How do you hold on to a surface where oily side chains sit right beside charged ones? That is the problem posed by this largely helical site on an EthD family reductase from Sphingomonas, and our binder is a nanobody. Every structure and outcome here comes from computation, and none from experiment.

The target: MYKIVCLIRRLPGVTPEAFRAHYEGVHAPLALSIMPALRSRVRRYVRRFPDPLAGQVDFDVMMEMWFDDKASHEAALADLSNPDVAARIAADEAHFLDRATMRVFAVEECDSLLP

The starting nanobody: QVQLVESGGGLVQAGGSLTLSCVASGRTDSLSAMGWFRQAPGKEREFVAAIRWSLGYTNYADSVKGRFTISRDDAKNTVYLQMNSLKPEETAVYYCAASTFYRGWATEDDYNYWGQGTQVTVSS

Co-folded model of the target and the binder:
């Protein structure tokens, strides 16, 4: 699996509740509706909203997308080469998230053996 | 911070060829894409071509497909635009652009770093 993690902050005028409501009710459904390559290739598309237990948490959501491999990930983003699709995604993001704060990386998982 | 410096612009006759170069410097390890835009006098800046940094996926404006080729040299942090069969209407300032965003690569809003531009003039 090729697993992508995005850390994203909300816009300053957006409450955490409004941020979550827009992501789940509008943005994620929009992405799946207008990005068929993403819809067909993503194996998991999840938003994780932190509930801080200690220290400062400097992001409002950890979004993950899982793909079979790196090539599948690149192919899933191919819909964004269409300027109308890219513009609709960007316009929706501008309502609720701070695009300049987006930090994106792939992860390598190292499991402990547990009883 | 990424700095972009274009070169290779100039005067060329219609039907001729020209190669543009763009050298990226600074924090280039976070680049997701680089590309070229152009702006003719009195017109909006328009997408020309782009290349994804990961697997080298390319994208071209319809008006340049088959005539222009974008490529990269990872060792030099350089992107090239080979322009063949140039037309007078392709006279413009050509801008190199780079993105550190995780999103599209076909619109101006997808790019957060820009060069100062290089003039290309195609004479009839």
């Amino acid at each position: 699996m090729y697993k992508i993690v995005c850390l994203i902050r909300r816009l300053p005028g957006v409450t955490p509740e409004a941020f979550r409501a827009h992501y789940e009710g509008v943005h994620a459904p929009l992405a799946l509706s207008i990005m068929p390559a993403l819809r067909s290739r993503v194996r998991r598309y999840v938003r994780r909203f932190p509930d801080p237990l200690a220290g400062q948490v400097d992001f409002d959501v950890m979004m993950e997308m899982w793909f079979d491999d790196k090539a599948s990930h690149e192919a899933a983003l191919a819909d964004l080469s269409n300027p109308d699709v890219a513009a609709r995604i960007a316009a929706d993001e501008a309502h609720f998230l701070d695009r300049a704060t987006m930090r994106v990386f792939a992860v390598e998982e190292c499991d402990s053996l547990l009883p | 911070q990424v700095q972009l410096v274009e070169s290779g612009g100039g005067l060329v006759q219609a039907g001729g060829s020209l190669t543009l170069s763009c050298v990226a410097s600074g924090r280039t390890d976070s680049l997701s894409a680089m590309g070229w835009f152009r702006q003719a006098p009195g017109k909006e800046r328009e997408f020309v071509a782009a290349i994804r940094w990961s697997l080298g996926y390319t994208n071209y404006a319809d008006s340049v497909k088959g005539r222009f080729t974008i490529s990269r040299d990872d060792a030099k942090n350089t992107v090239y635009l080979q322009m063949n069969s140039l037309k007078p209407e392709e006279t413009a300032v050509y801008y190199c652009a780079a993105s550190t965003f995780y999103r599209g690569w076909a619109t101006e809003d997808d790019y957060n770093y820009w060069g100062q531009g290089t003039q290309v003039t195609v004479s009839s």

Residues are numbered sequentially along each chain, not by an antibody scheme. Each step makes one swap in the parent, the best nanobody so far.

Q: The starting design has no reliable pose, so Y102 in its CDR3 loop has no known partners. With Y102→N, is binding tightened or loosened?

A: Loosened, the prediction says. The pose stays uncertain, so contacts cannot tell us why. We keep the tyrosine.

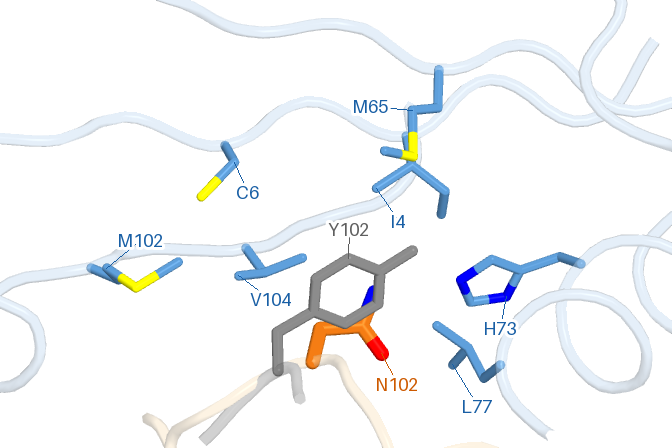
Y102→N, with the old side chain gray, the new one orange, and target residues including M65, H73 and L77 blue. Dashes in these pictures mark polar contacts in a single prediction; the text counts only contacts that most of the models share.

Q: L55, in CDR2, has no dependable contacts either. How does L55→D compare with the parent in affinity?

A: It is predicted to fall short. With neither design placed reliably, the cause is unclear, and leucine stays.

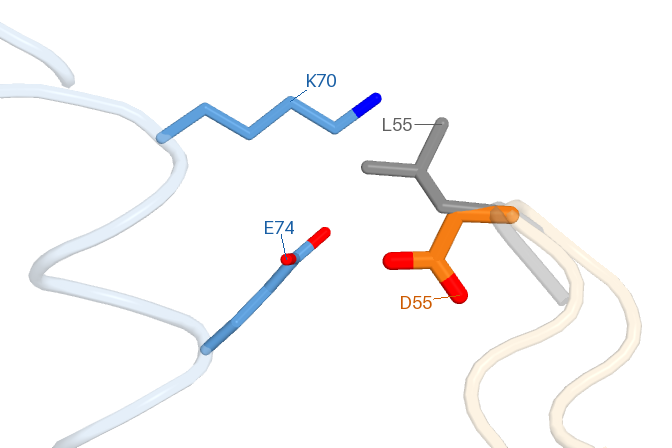
L55→D near target K70 and E74, with the old binder laid onto the new pose.

Q: R103 in CDR3 likewise has no settled partner. Does R103→T do anything to binding?

A: Yes, it strengthens predicted binding and gives us a new parent. A credible pose appears, with the threonine against target L80. Perhaps a compact side chain fits where a long, charged one cannot.

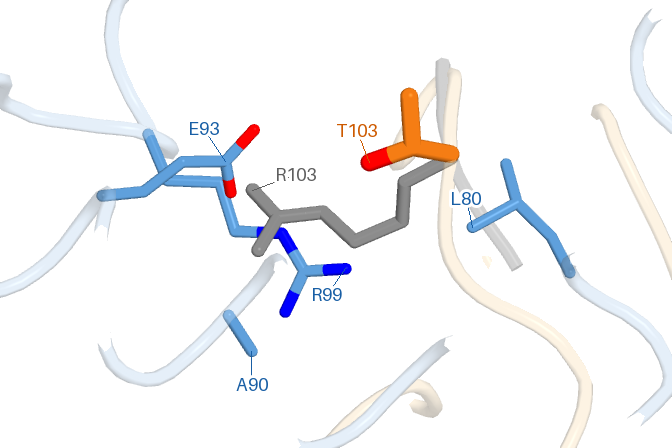
R103→T with target L80, A90, E93 and R99.

Q: In this pose, binder Y102 nestles among target M65, H73, L77 and V104 and hydrogen-bonds to H73. Is Y102→H likely to be harmful?

A: Yes, the predicted harm is large, and we drop it. The pose becomes uncertain again. Histidine is smaller and more polar, and probably cannot both fill this greasy patch and reach H73.

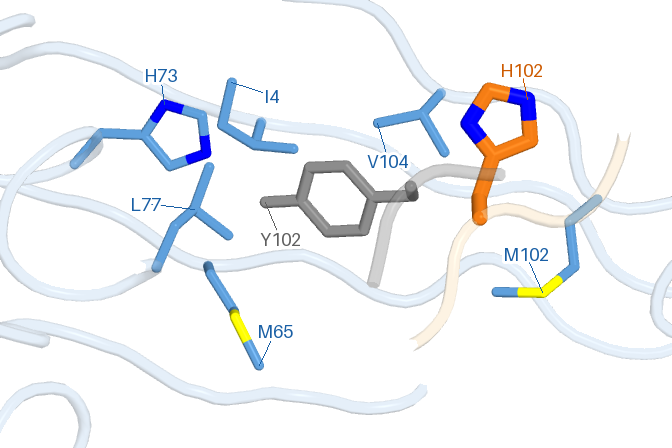
Y102→H among target M65, H73, L77 and V104.

Q: D110 in CDR3 forms a salt bridge with target R99. Say we engineer in D110→E: gain, loss, or no real change?

A: No real change is predicted, so aspartate stays. Glutamate makes the same bridge, suggesting that this pairing tolerates a little extra length.

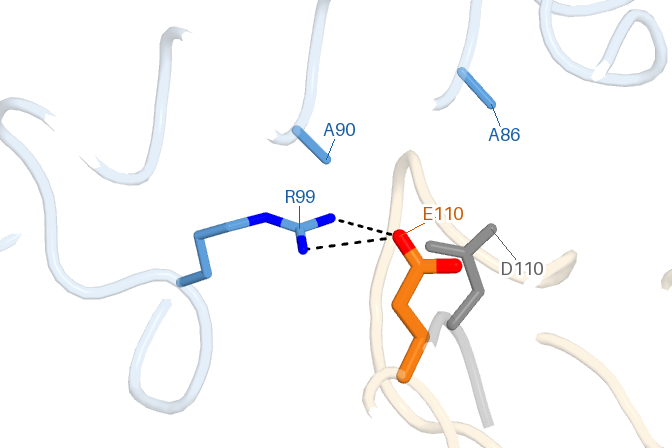
D110→E with target A86, A90 and R99.

Q: Binder T103 rests against target L80. Should T103→L be considered a downgrade?

A: Yes, a predicted downgrade, and threonine stays. Leucine touches target L77 as well as L80, while binder L55 picks up target K70 and binder S54 loses target E74. The extra bulk may nudge the nanobody out of its better fit.

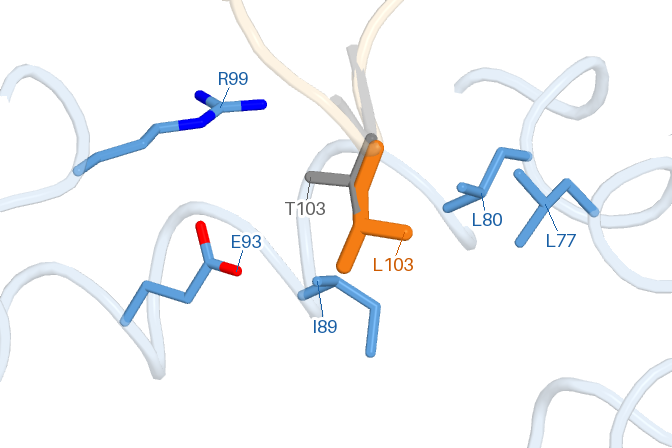
T103→L with target L77, L80, I89 and E93.

Q: Binder L55 now lies against target A71 and E74. With L55→E, is binding tightened or loosened?

A: Tightened, by the look of the model, and this becomes the parent. The pose shifts, putting E55 against target E74 and L77. Binder Y57 gains a hydrogen bond to E74's backbone and contact with target A78 and S81. Binder R52 loses its salt bridge to E74, S54 loses contact with that residue, and N59 loses its hydrogen bond to S81's backbone.

An acid beside an acid is an odd winner, so the benefit may lie in the new seating. Aspartate fared worse here, but it is shorter and was tried in a different parent.

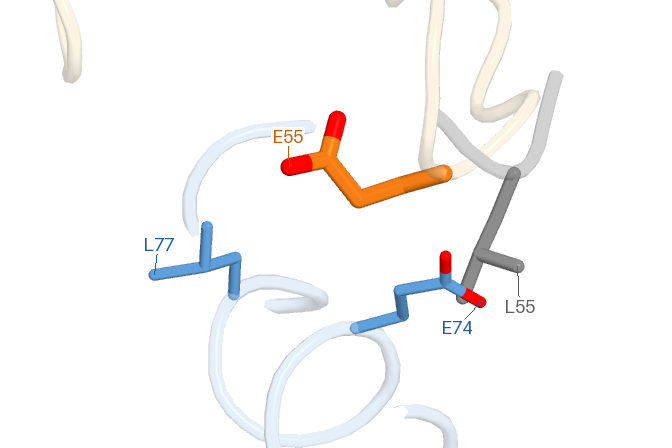
L55→E with target E74 and L77, the old binder laid onto the new pose.

Q: A106 in CDR3 touches target P83 and A86. How does A106→L compare with the parent in affinity?

A: It is predicted to outperform it, and we carry it forward. Leucine lies across target S81 and P83. Binder N59 regains its hydrogen bond to S81's backbone but leaves P83, and binder Y57 leaves S81. The larger side chain plausibly covers this stretch better.

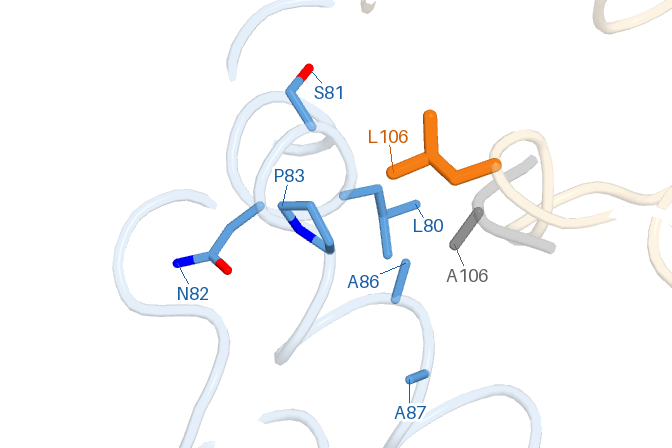
A106→L with target S81, N82, P83 and A86.

Q: Y57 in CDR2 hydrogen-bonds to the backbone of target E74 and leans on A78. Does Y57→F do anything to binding?

A: Not really, it is computed to be neutral, and tyrosine stays. The hydrogen bond goes, but the ring contacts target E74, L77 and A78, and binder F101 picks up target A100. Added packing may make up for the missing hydroxyl.

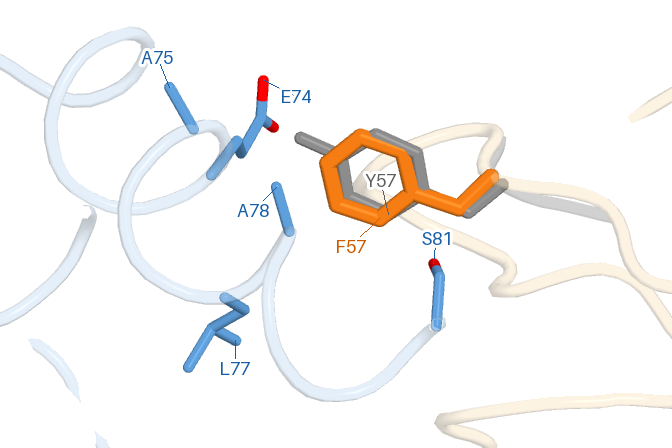
Y57→F with target E74, L77 and A78.

Q: The binder's G104, in CDR3, only grazes target R99. Is G104→Q likely to be harmful?

A: Yes, very harmful in the prediction, so glycine stays. The variant cannot be placed reliably. Glycine's slim contact does not explain this; the loop may need its flexibility, or have no room for a side chain.

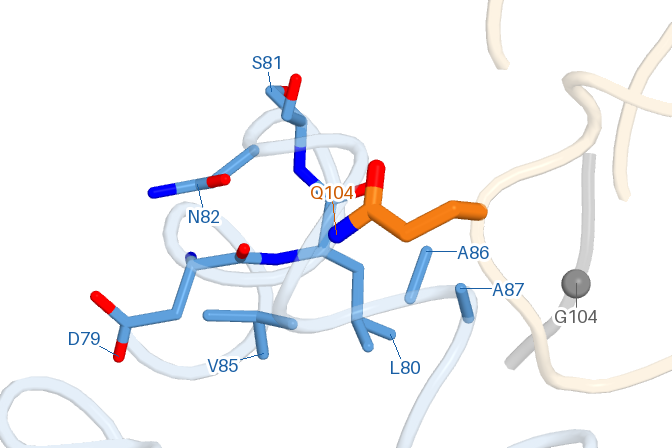
G104→Q near target L80, S81, N82 and A86, with the variant laid onto the earlier design's pose.

Q: F101 in CDR3 rests on target R99. Say we put in F101→D: gain, loss, or no real change?

A: No real change is expected, and the parent stands. Aspartate forms a salt bridge with R99 but also comes near target E93, so attraction and repulsion may roughly cancel.

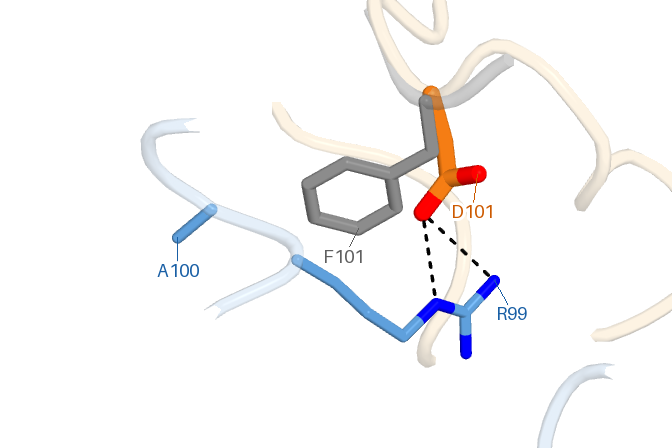
F101→D with target R99 and A100.

Q: Binder Y57 still holds the backbone of target E74 and touches A78. Should Y57→P be considered a downgrade?

A: Yes, a large predicted downgrade, which we discard. Proline merely brushes target S81, and binder S54 loses a hydrogen bond to E74. Since phenylalanine was tolerated, the likely trouble is losing the aromatic ring, perhaps along with a distorted loop.

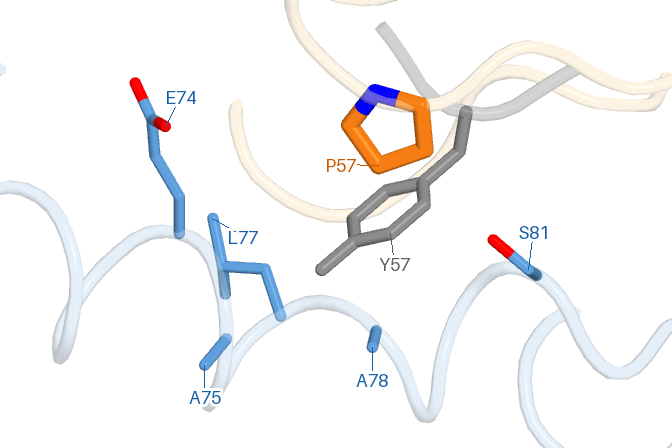
Y57→P with target E74, A78 and S81.

Q: Binder F101 continues to lean on target R99. With F101→M, is binding tightened or loosened?

A: Seemingly neither, by the computation, so we leave it. Methionine touches target R99 and A100, and binder Y102 adds target C6. Position 101 appears not to need a ring.

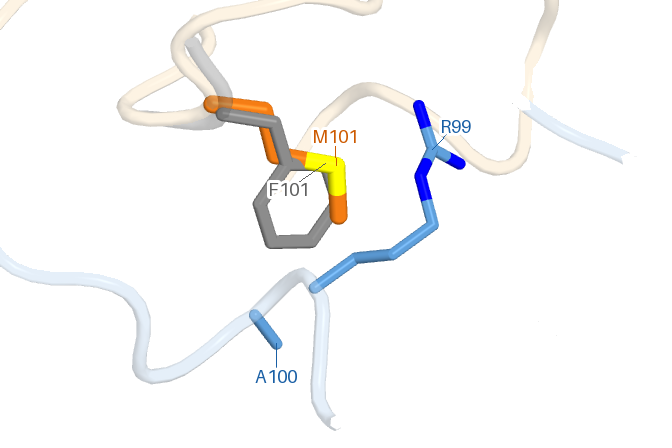
F101→M with target R99 and A100.

Q: By now, binder T103 contacts target L80 and I89 and hydrogen-bonds to E93. How does T103→S compare with the parent in affinity?

A: It is predicted to match it closely, and threonine stays. Serine gives up I89 but keeps L80 and the bond to E93. Given how arginine and leucine fared, small size and a hydroxyl seem to be what count.

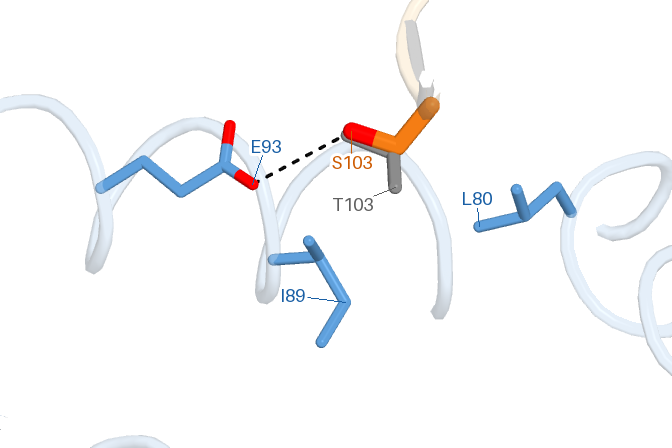
T103→S with target L80, I89 and E93.

Q: D109 in CDR3 has only glancing contact with target R99. Does D109→N do anything to binding?

A: Not really, the predicted effect is neutral, and the parent is unchanged. Asparagine is just as peripheral, so this charge probably contributes little.

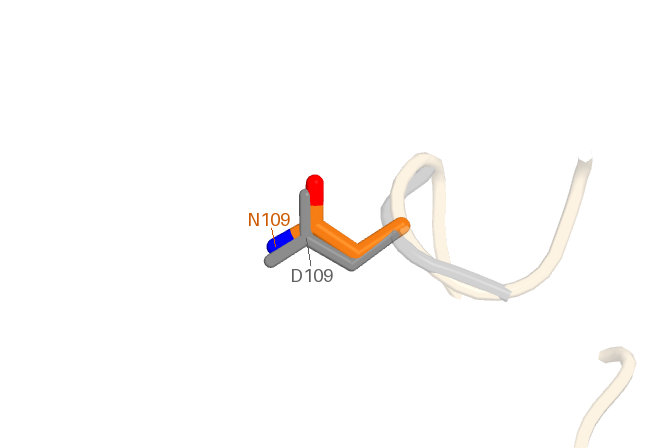
D109→N, with no target residue close enough to be drawn.

Q: S54 in CDR2 hydrogen-bonds to target E74. Is S54→H likely to be harmful?

A: No, it is predicted to be beneficial, and it joins the parent. Yet histidine loses the hydrogen bond and hardly reaches E74. The contacts leave this gain unexplained.

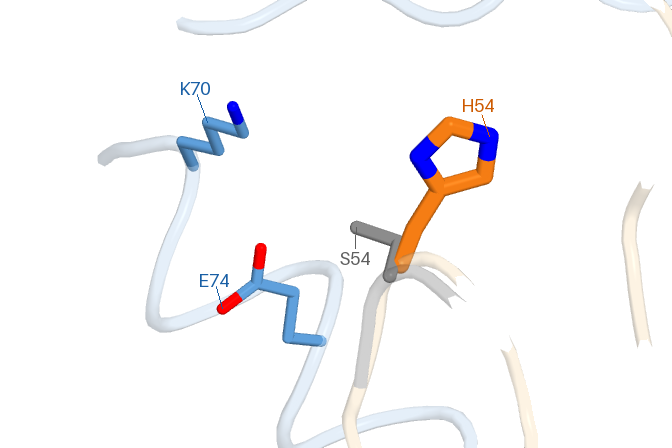
S54→H with target K70 and E74.

Q: In this parent, F101 touches both target R99 and A100. Say we introduce F101→L: gain, loss, or no real change?

A: A predicted gain, and we keep it. Leucine contacts only R99. It may sit more comfortably along the arginine's hydrocarbon stem, but methionine was neutral, so greasiness alone is no explanation.

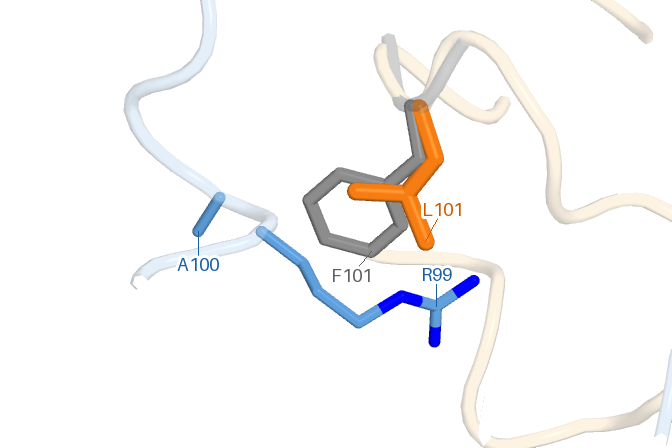
F101→L with target R99 and A100.

Q: Binder L106 spans target S81 and P83. Should L106→I be considered a downgrade?

A: Yes, the model calls it a downgrade, and leucine stays. Isoleucine keeps P83 but misses S81, as alanine did. Branching farther from the backbone seems to give leucine the reach it needs.

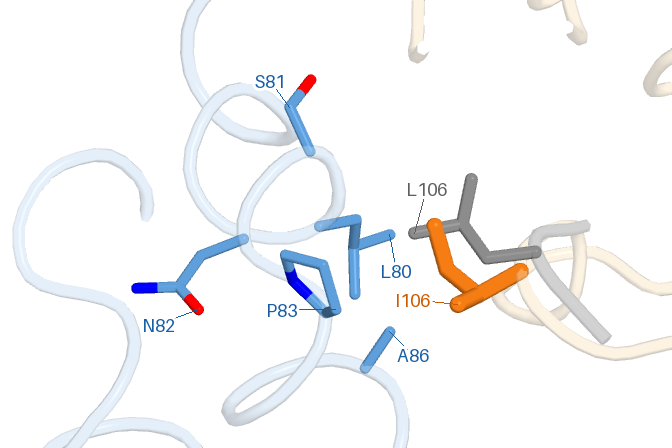
L106→I with target S81, P83 and A86.

Q: Binder Y102 sits among target C6, M65, L77 and V104, hydrogen-bonded to H73. With Y102→I, is binding tightened or loosened?

A: Greatly loosened, the prediction says, so tyrosine stays. Isoleucine retains only L77, and binder L106 slips off target S81. With asparagine and histidine also losing, this spot appears to need tyrosine's combination of length, ring and polar tip.

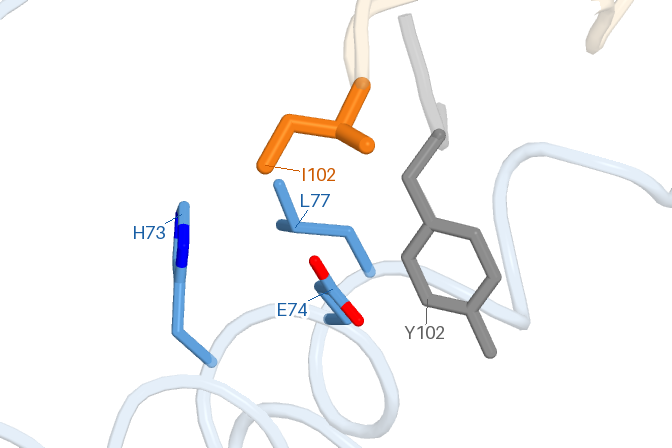
Y102→I with target H73, E74 and L77, the old binder laid onto the new pose.

The best design overall carries S54→H, L55→E, F101→L, R103→T and A106→L. It has a confidently modelled interface and is predicted to bind far better than the start.

The final nanobody: QVQLVESGGGLVQAGGSLTLSCVASGRTDSLSAMGWFRQAPGKEREFVAAIRWHEGYTNYADSVKGRFTISRDDAKNTVYLQMNSLKPEETAVYYCAASTLYTGWLTEDDYNYWGQGTQVTVSS

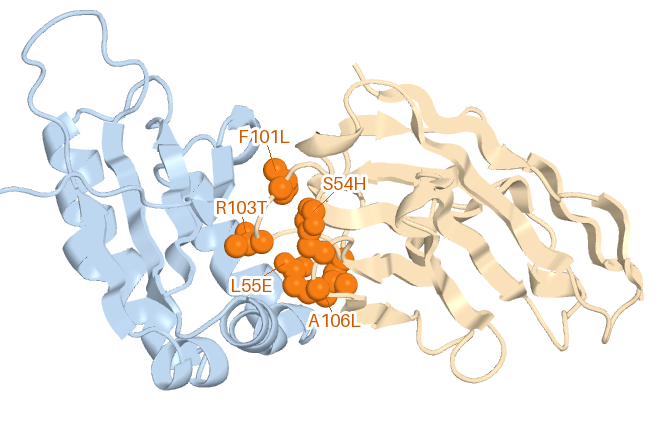
The whole final complex, with the target pale blue, the binder pale orange, and side chains that differ from the start as orange spheres.

So what does this target want? The predictions favor an interface centered on CDR3. Binder Y102 reaches target C6, M65, L77 and V104 while bonding to H73. Next to it, they favor threonine or serine at 103, facing target L80 and E93, and glycine at 104. Leucine is preferred at 101, against target R99, and at 106, across S81 and P83. Either acid at 110 can pair with R99.

In CDR2, they favor an aromatic ring at 57 over target A78, glutamate at 55 beside target E74 and L77, and, for unclear reasons, histidine at 54. Binder W105 and N59 hydrogen-bond to the backbones of target L80 and S81 respectively, though neither was varied.

The predictions argue against shrinking the binder's Y102, adding bulk at 103 or 104, putting proline at 57, or using a side chain at 106 that falls short of target S81.